Biochemist: The target is the bacterial UPF0235 protein MFFC18_27640.
Target sequence: MSPIRIPIKVVPGASRTQIAGWLGDALKVRVSEPPEKGKANKAVCKLVAGKLGLSADSVQVVGGSTSARKVIEIEGVSASEFEAAFPK
Starting minibinder: SSAEEHRRQVRLLARLMELMREKVRQEEQQAQQQGQGQHEEISLEDFRDYERFVQRAIRRGENLQPWIDFFREFLQ

Co-folded model of the target and the binder:
Amino acid sequence: MSPIRIPIKVVPGASRTQIAGWLGDALKVRVSEPPEKGKANKAVCKLVAGKLGLSADSVQVVGGSTSARKVIEIEGVSASEFEAAFPK
Amino acid sequence: SSAEEHRRQVRLLARLMELMREKVRQEEQQAQQQGQGQHEEISLEDFRDYERFVQRAIRRGENLQPWIDFFREFLQ
């Protein structure tokens, strides 16, 4: 099974880390970490993997590491399974 | 490159946040006028969270460069 790539939009500095819905084709994710690439990226990967029942290692930031606009790559889930877990 | 650099970062950050606030306000106004209502990656409410976080970081002497980089990217 090939990994999927999901565009996300990250809001750092939030009061808590949570999925905030969709902005067009990108998943909006609020994180309580500063926009330092290691901190915000780790929080995003942990949250998304947890929602999918996957280990955090199954989710990686592969684009936009210093930007609010990021791309994550997810192993172990199909696109249809992802859409079922994060419905619009 | 210590207290002087920190004060420079604080002044720069304050300026960037003011510019970002205005850009977010304008984008919300434009989205409302066009009736599309999407494509606001950052709302004014999100921006208030940024302000609180940054103020805390300044008070604690935390690294401000990630916030400076973040706001510069948004304003480009």
């Amino acid at each position: 099974m090939s990994p999927i790539r999901i565009p996300i939009k990250v809001v750092p500095g939030a009061s808590r880390t949570q999925i905030a819905g969709w902005l067009g084709d990108a998943l909006k994710v609020r994180v309580s970490e500063p926009p330092e690439k290691g901190k915000a990226n780790k929080a995003v990967c942990k949250l998304v993997a947890g929602k999918l029942g996957l280990s955090a290692d199954s989710v990686q930031v592969v684009g936009g590491s210093t930007s609010a606009r990021k791309v994550i790559e997810i192993e172990g889930v199909s696109a249809s399974e992802f859409e079922a877990a994060f419905p619009k | 490159s210590s207290a002087e650099e920190h004060r420079r970062q604080v002044r720069l950050l304050a300026r960037l946040m003011e510019l970002m606030r205005e850009k977010v306000r304008q984008e919300e106004q434009q989205a409302q006028q066009q009736g599309q209502g999407q494509h606001e990656e950052i709302s004014l409410e999100d921006f208030r969270d940024y302000e609180r976080f940054v103020q805390r970081a300044i008070r604690r002497g935390e690294n401000l460069q990630p916030w400076i980089d973040f706001f510069r990217e948004f304003l480009q």

Structural biologist: Every structure and outcome here is computed, not measured in an assay.

Biochemist: What happens to binding when the binder carries E40L?

Structural biologist: It is predicted to stay level. Glutamate or leucine, this loop residue only grazes the target's L23, so the charge seems to contribute little. The starting design stays.

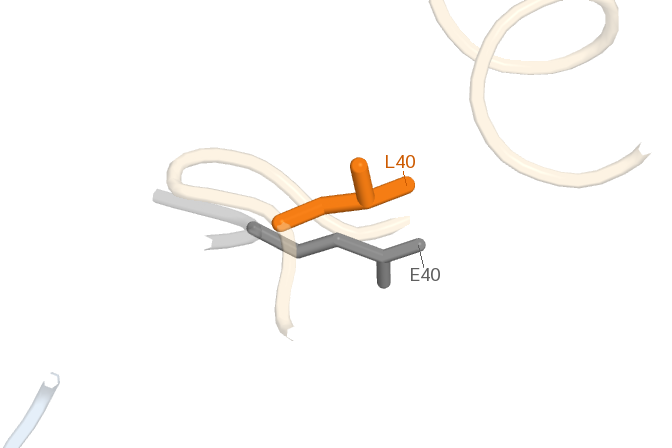
E40L is shown with the old side chain gray and the new one orange; target residues, blue in close-ups, are too distant to appear. Throughout, dashed lines are the polar contacts of just the one model drawn; a bond that most other predictions lack is treated as absent in the text.

Biochemist: What's the likely effect of A14N?

Structural biologist: No real change is expected. Neither alanine nor the more polar asparagine keeps a contact with the target from this spot in helix 1, so alanine stays.

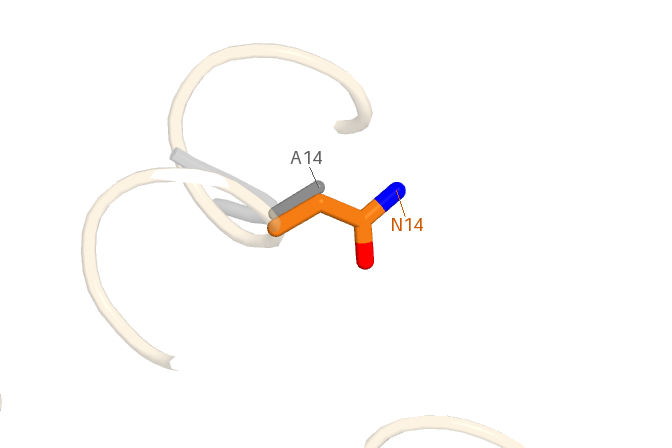
A14N is shown with no target residue near enough to draw.

Biochemist: After D49F, how well does the binder bind?

Structural biologist: Far less well, by prediction. D49 in helix 2 forms a salt bridge with the target's R30, and with phenylalanine the binder can't be placed reliably. A bulky, uncharged ring is presumably a poor substitute for that charge partner. D49 stays.

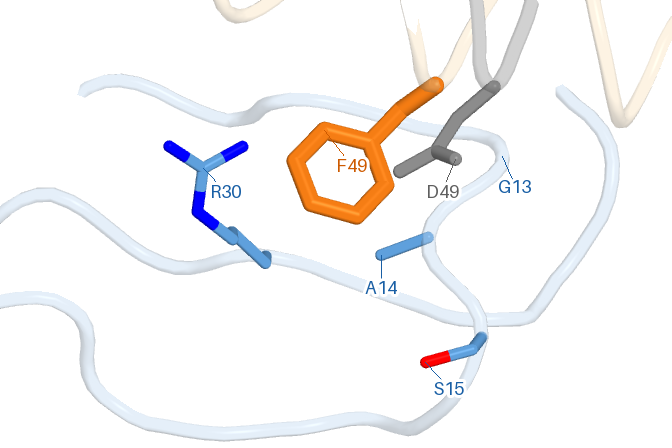
D49F is shown beside target residues G13, A14, S15 and R30.

Biochemist: What happens to binding with N63Y+P66K?

Structural biologist: It is predicted to deteriorate, so both are dropped. The binder's loop residue N63 only brushes the target's E36, while P66 in helix 3 rests against the target's P35 and E36. The mutant has no dependable binding arrangement. Losing the fit between the proline rings may matter, but the two mutations can't be separated.

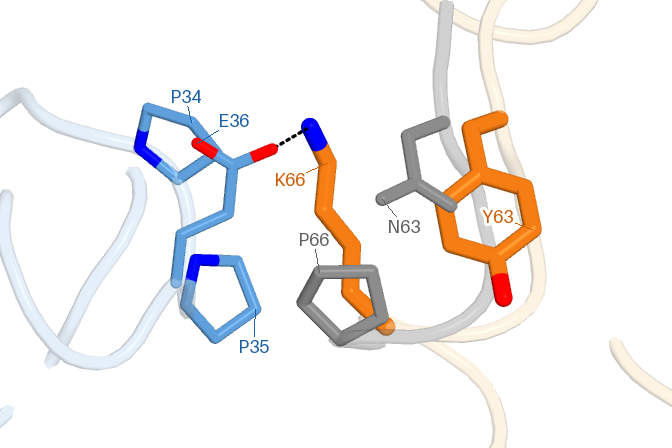
N63Y+P66K is shown with target residues P34, P35 and E36.

Biochemist: What's the likely effect of F53Q?

Structural biologist: A predicted loss in binding. F53 in helix 2 lies against the target's G13, E33 and P34, and with glutamine the binder's placement becomes uncertain. A flat ring probably covers that glycine and proline surface better than a flexible, polar amide. F53 stays.

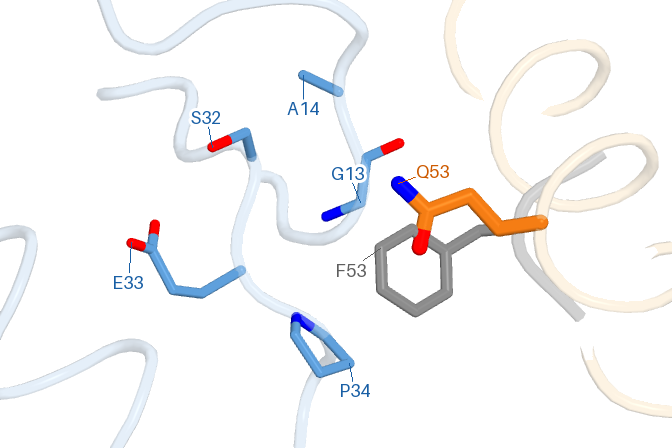
F53Q is shown among target residues G13, A14, S32, E33 and P34.

Biochemist: After E40L+A57M, how well does it bind?

Structural biologist: Better than before, in the prediction, making this the best design so far. The binder's L40 now makes a backbone hydrogen bond to the target's K28, though its F70 leaves the target's A68. Position 57 in helix 2 has no consistent contact before or after. Since E40L alone is neutral, methionine seems to contribute, by itself or together with leucine, but its contacts don't show how.

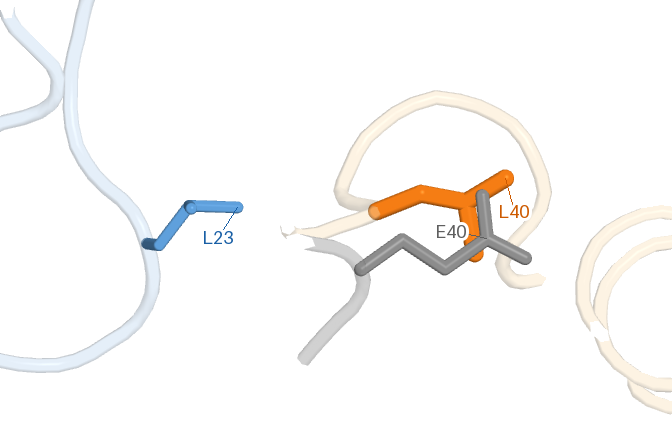
E40L is shown next to the target's L23.

Biochemist: What happens to binding if that design also carries D46E?

Structural biologist: It is expected to hold level. Either acid in helix 2 sits against the target's V11 and forms salt bridges with its K28 and R30, so the extra length seems tolerable. The binder's E41 stops packing against the target's K9. D46 stays.

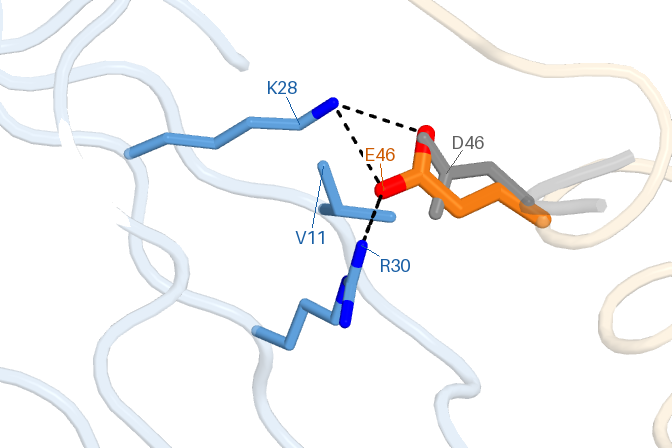
D46E is shown with target residues V11, K28 and R30.

Biochemist: What's the likely effect of Y50A?

Structural biologist: A large predicted gain, so it joins the best design so far. Tyrosine in helix 2 presses against the target's V11 and P12, whereas alanine just skims P12 and G13. Meanwhile the binder's I42, W67 and F70 gain packing against the target's V11, P34 and A68, respectively. I infer that the bulky ring keeps its neighbours from settling in. A residue can make contacts and still be a hindrance.

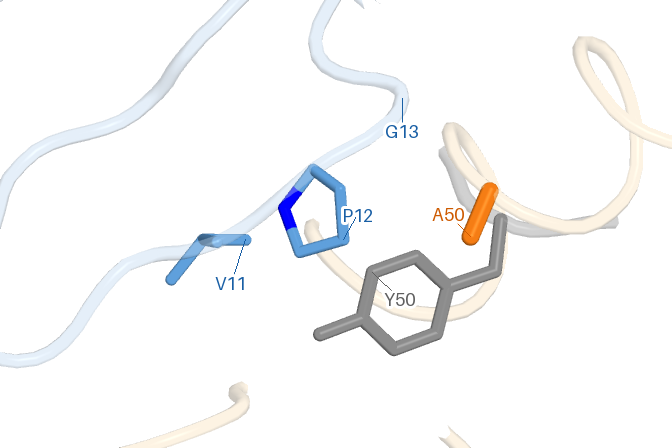
Y50A is shown beside target residues V11, P12 and G13.

Biochemist: After E73N, how well does it bind?

Structural biologist: About as well as before, by prediction. E73 in helix 3 lies against the target's S67 and hydrogen bonds to it and to the backbone of the target's A68. The shorter asparagine hardly reaches S67, but the binder's F53 picks up the target's S32, perhaps compensating. E73 stays.

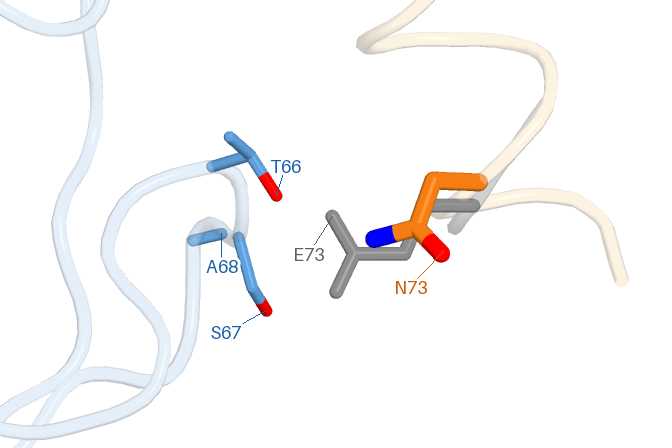
E73N is shown with target residues T66, S67 and A68.

Biochemist: What happens to binding with W67I?

Structural biologist: It is predicted to deteriorate sharply. From helix 3, W67 spans two target loops, touching P12 and G13 on one and P34 and P35 on the other. Isoleucine keeps only P12, and the binder's F53 loses the target's E33. Hydrophobicity alone seems insufficient without the breadth of the indole ring. W67 stays.

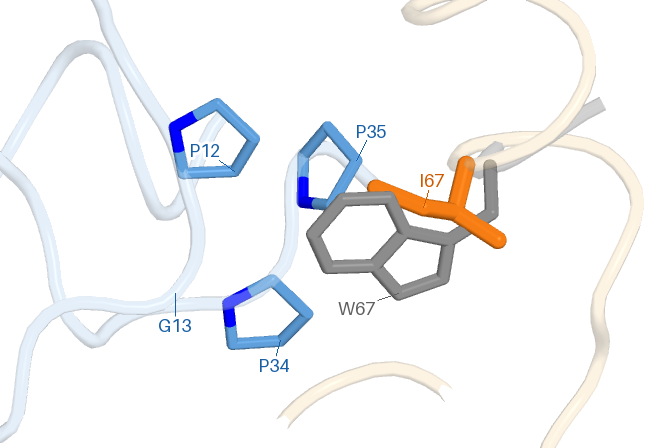
W67I is shown among target residues P12, G13, P34 and P35.

Biochemist: What's the likely effect of E27Q?

Structural biologist: No real change is predicted. This helix 1 position has no lasting contact with the target as either acid or amide, so its charge appears unimportant to the interface. E27 stays.

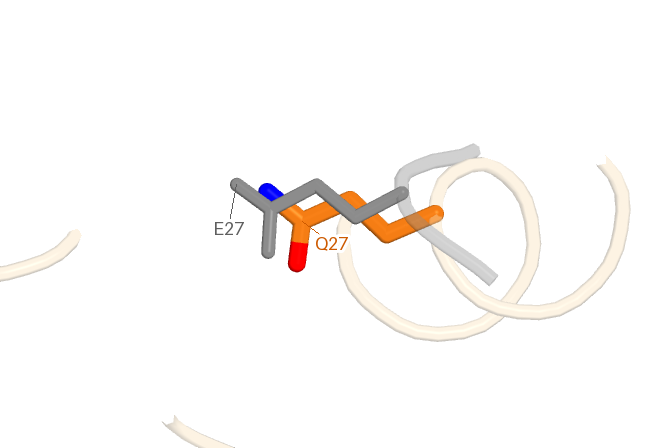
E27Q is shown with no target residue in drawing range.

Biochemist: After H39N, how well does it bind?

Structural biologist: It is expected to bind about as well. Both side chains sit in the binder's loop, at the fringe of the target's W22 and L23. The binder's E41 loses its backbone hydrogen bond to the target's K28 at no evident cost. H39 stays.

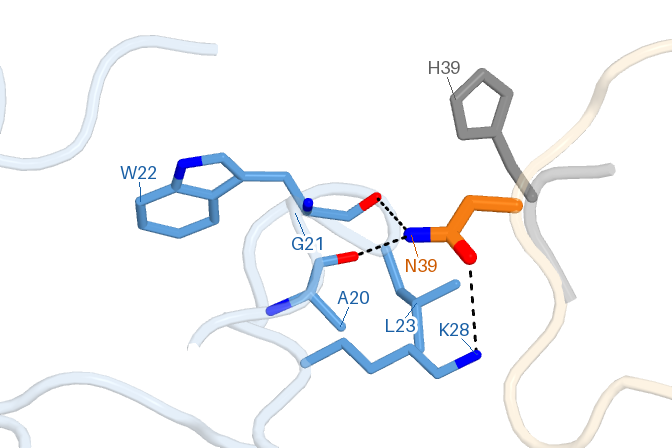
H39N is shown near target residues A20, G21, W22, L23 and K28.

Biochemist: What happens to binding with I42M+D46E?

Structural biologist: Predicted binding stays level. The binder's loop residue I42 nestles against the target's V11, while methionine only grazes V11 and K28. The binder's E46 preserves the aspartate's contacts and adds packing against the target's R30, and its E41 gains a salt bridge with the target's K9. Gains and losses may cancel, and neither mutation is kept.

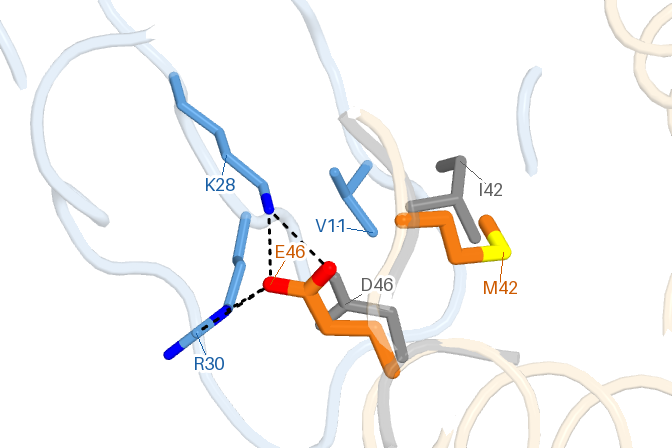
I42M+D46E is shown with target residues V11, K28 and R30.

Biochemist: What's the likely effect of F74E?

Structural biologist: A predicted gain, so it enters the best design so far. F74 in helix 3 scarcely meets the target's R69, but glutamate forms salt bridges with both R69 and K9. The binder's E41 also trades packing against that lysine for a salt bridge. An acid plausibly suits this positive patch better than an underused ring.

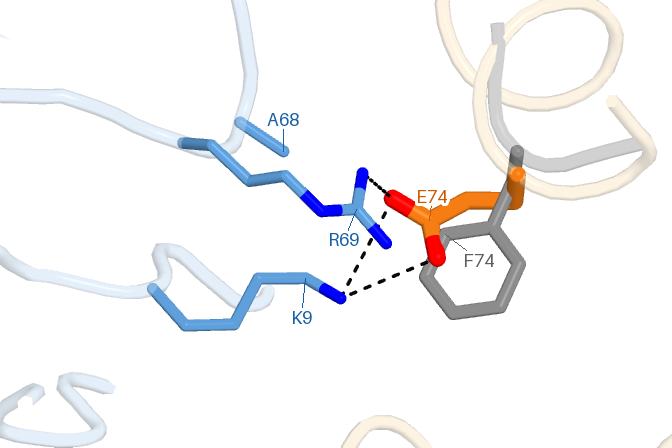
F74E is shown beside target residues K9, A68 and R69.

Biochemist: After W67V+F70Y, how well does it bind?

Structural biologist: Less well, by prediction, so neither is kept. Of the tryptophan's contacts, valine retains only the target's P35. Tyrosine, also in helix 3, covers the target's P12, P35 and A68 just as phenylalanine does. Elsewhere, the binder's M57 loses a contact it has by now with the target's P34, and its E73 loses the hydrogen bond to the A68 backbone. I suspect the valine, given W67I, though this pair alone can't establish that.

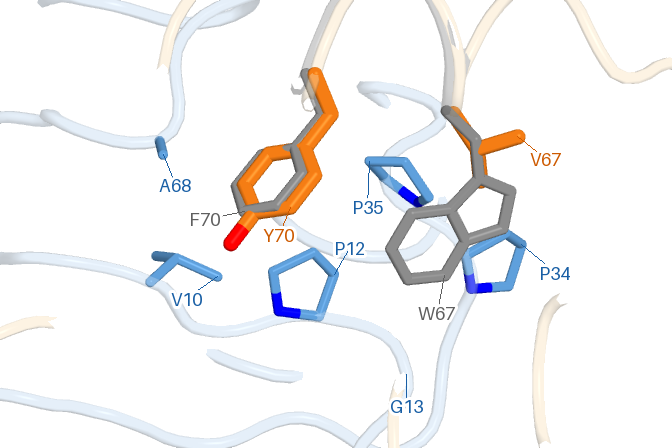
W67V+F70Y is shown with target residues V10, P12, G13, P34, P35 and A68.

Biochemist: What happens to binding with V24I?

Structural biologist: It is computed to stay level. Neither side chain engages the target steadily from helix 1. The binder's I42 slips off the target's V11 without apparent penalty. V24 stays.

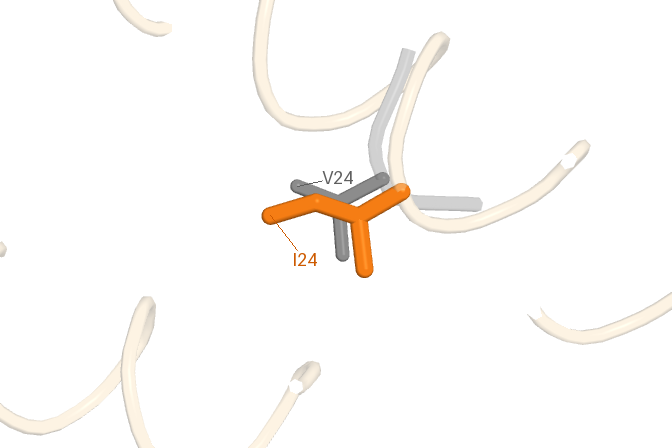
V24I is shown with no target residue close enough to include.

Biochemist: What's the likely effect of D46W+W67H?

Structural biologist: A large predicted loss, so both are dropped. Tryptophan at 46 removes the acid that pairs with the target's K28 and R30, and histidine at 67 offers the target's proline-containing loops a smaller, more polar ring. Either could hurt, and there is no trustworthy model of the complex to show the new contacts.

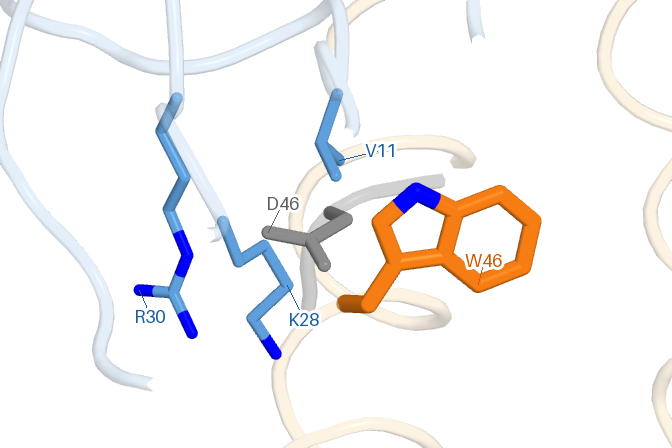
D46W is shown beside target residues V11, K28 and R30.

Biochemist: After F70Y alone, how well does it bind?

Structural biologist: About as well as before, in the prediction, so F70 stays. Either ring lies against the target's P12, P35 and A68, although the binder's I42 loses the target's V11 and its E73 loses the bond to the A68 backbone. The hydroxyl seems tolerated, which points to W67V as the main liability in W67V+F70Y.

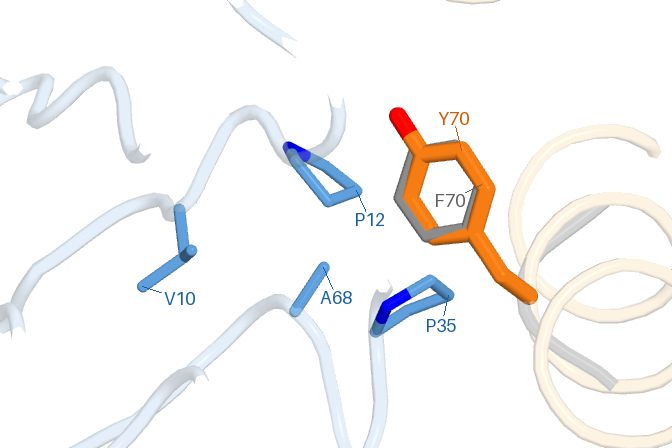
F70Y is shown with target residues V10, P12, P35 and A68.

Biochemist: What happens to binding with E41W?

Structural biologist: It is expected to deteriorate. The binder's loop residue E41 forms salt bridges with the target's K9 and R69, touches its L23 and makes a backbone hydrogen bond to its K28. Tryptophan keeps that bond and leans on the target's K9, L23 and A68, but can't pair charges. The binder's E74 also loses its bridge to K9, and E73 its bond to the A68 backbone, while F53 gains the target's S32. The added packing apparently doesn't repay the lost polar contacts, so E41 stays.

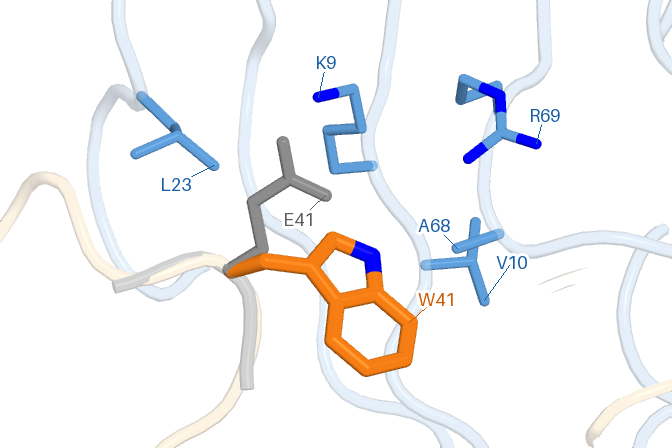
E41W is shown among target residues K9, V10, L23, A68 and R69.

Biochemist: Which design ranks best overall?

Structural biologist: The one carrying E40L+Y50A+A57M+F74E, which is predicted to bind far better than the start and has a confidently modelled interface.
Its sequence: SSAEEHRRQVRLLARLMELMREKVRQEEQQAQQQGQGQHLEISLEDFRDAERFVQRMIRRGENLQPWIDFFREELQ

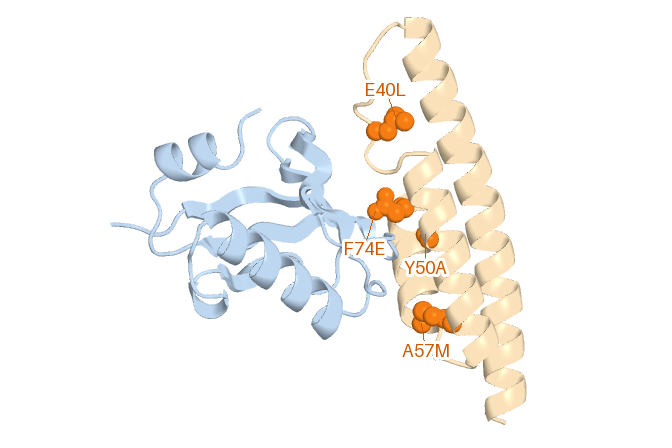
The whole final complex is shown with the target pale blue, the binder pale orange and the side chains changed by E40L+Y50A+A57M+F74E as orange spheres.

Biochemist: What does this target want from a binder?

Structural biologist: The predictions favor broad aromatic side chains over the target's loops at P12, G13, P34 and P35. That means tryptophan at binder position 67, phenylalanine at 53, and phenylalanine or tyrosine at 70, with M57 and P66 packing alongside. At binder position 50, they much prefer a small alanine to tyrosine.

They also favor acids facing the target's two basic patches. The binder's E41 and E74 pair with the target's K9 and R69, and its E73 joins in at R69 while hydrogen bonding to the target's S67 and A68. Either aspartate or glutamate at binder position 46 serves the target's K28 and R30. The binder's loop adds backbone hydrogen bonds from 40 and 41 to K28, and its I42 rests on the target's V11. The binder's D49 is worth keeping over phenylalanine, although its salt bridge isn't among the final contacts.

They argue against shrinking the binder's W67, swapping F53 for a polar side chain like glutamine, or replacing the acids at 41 and 49 with bulky rings. The substitutions in helix 1, at positions that don't engage the target, make little predicted difference.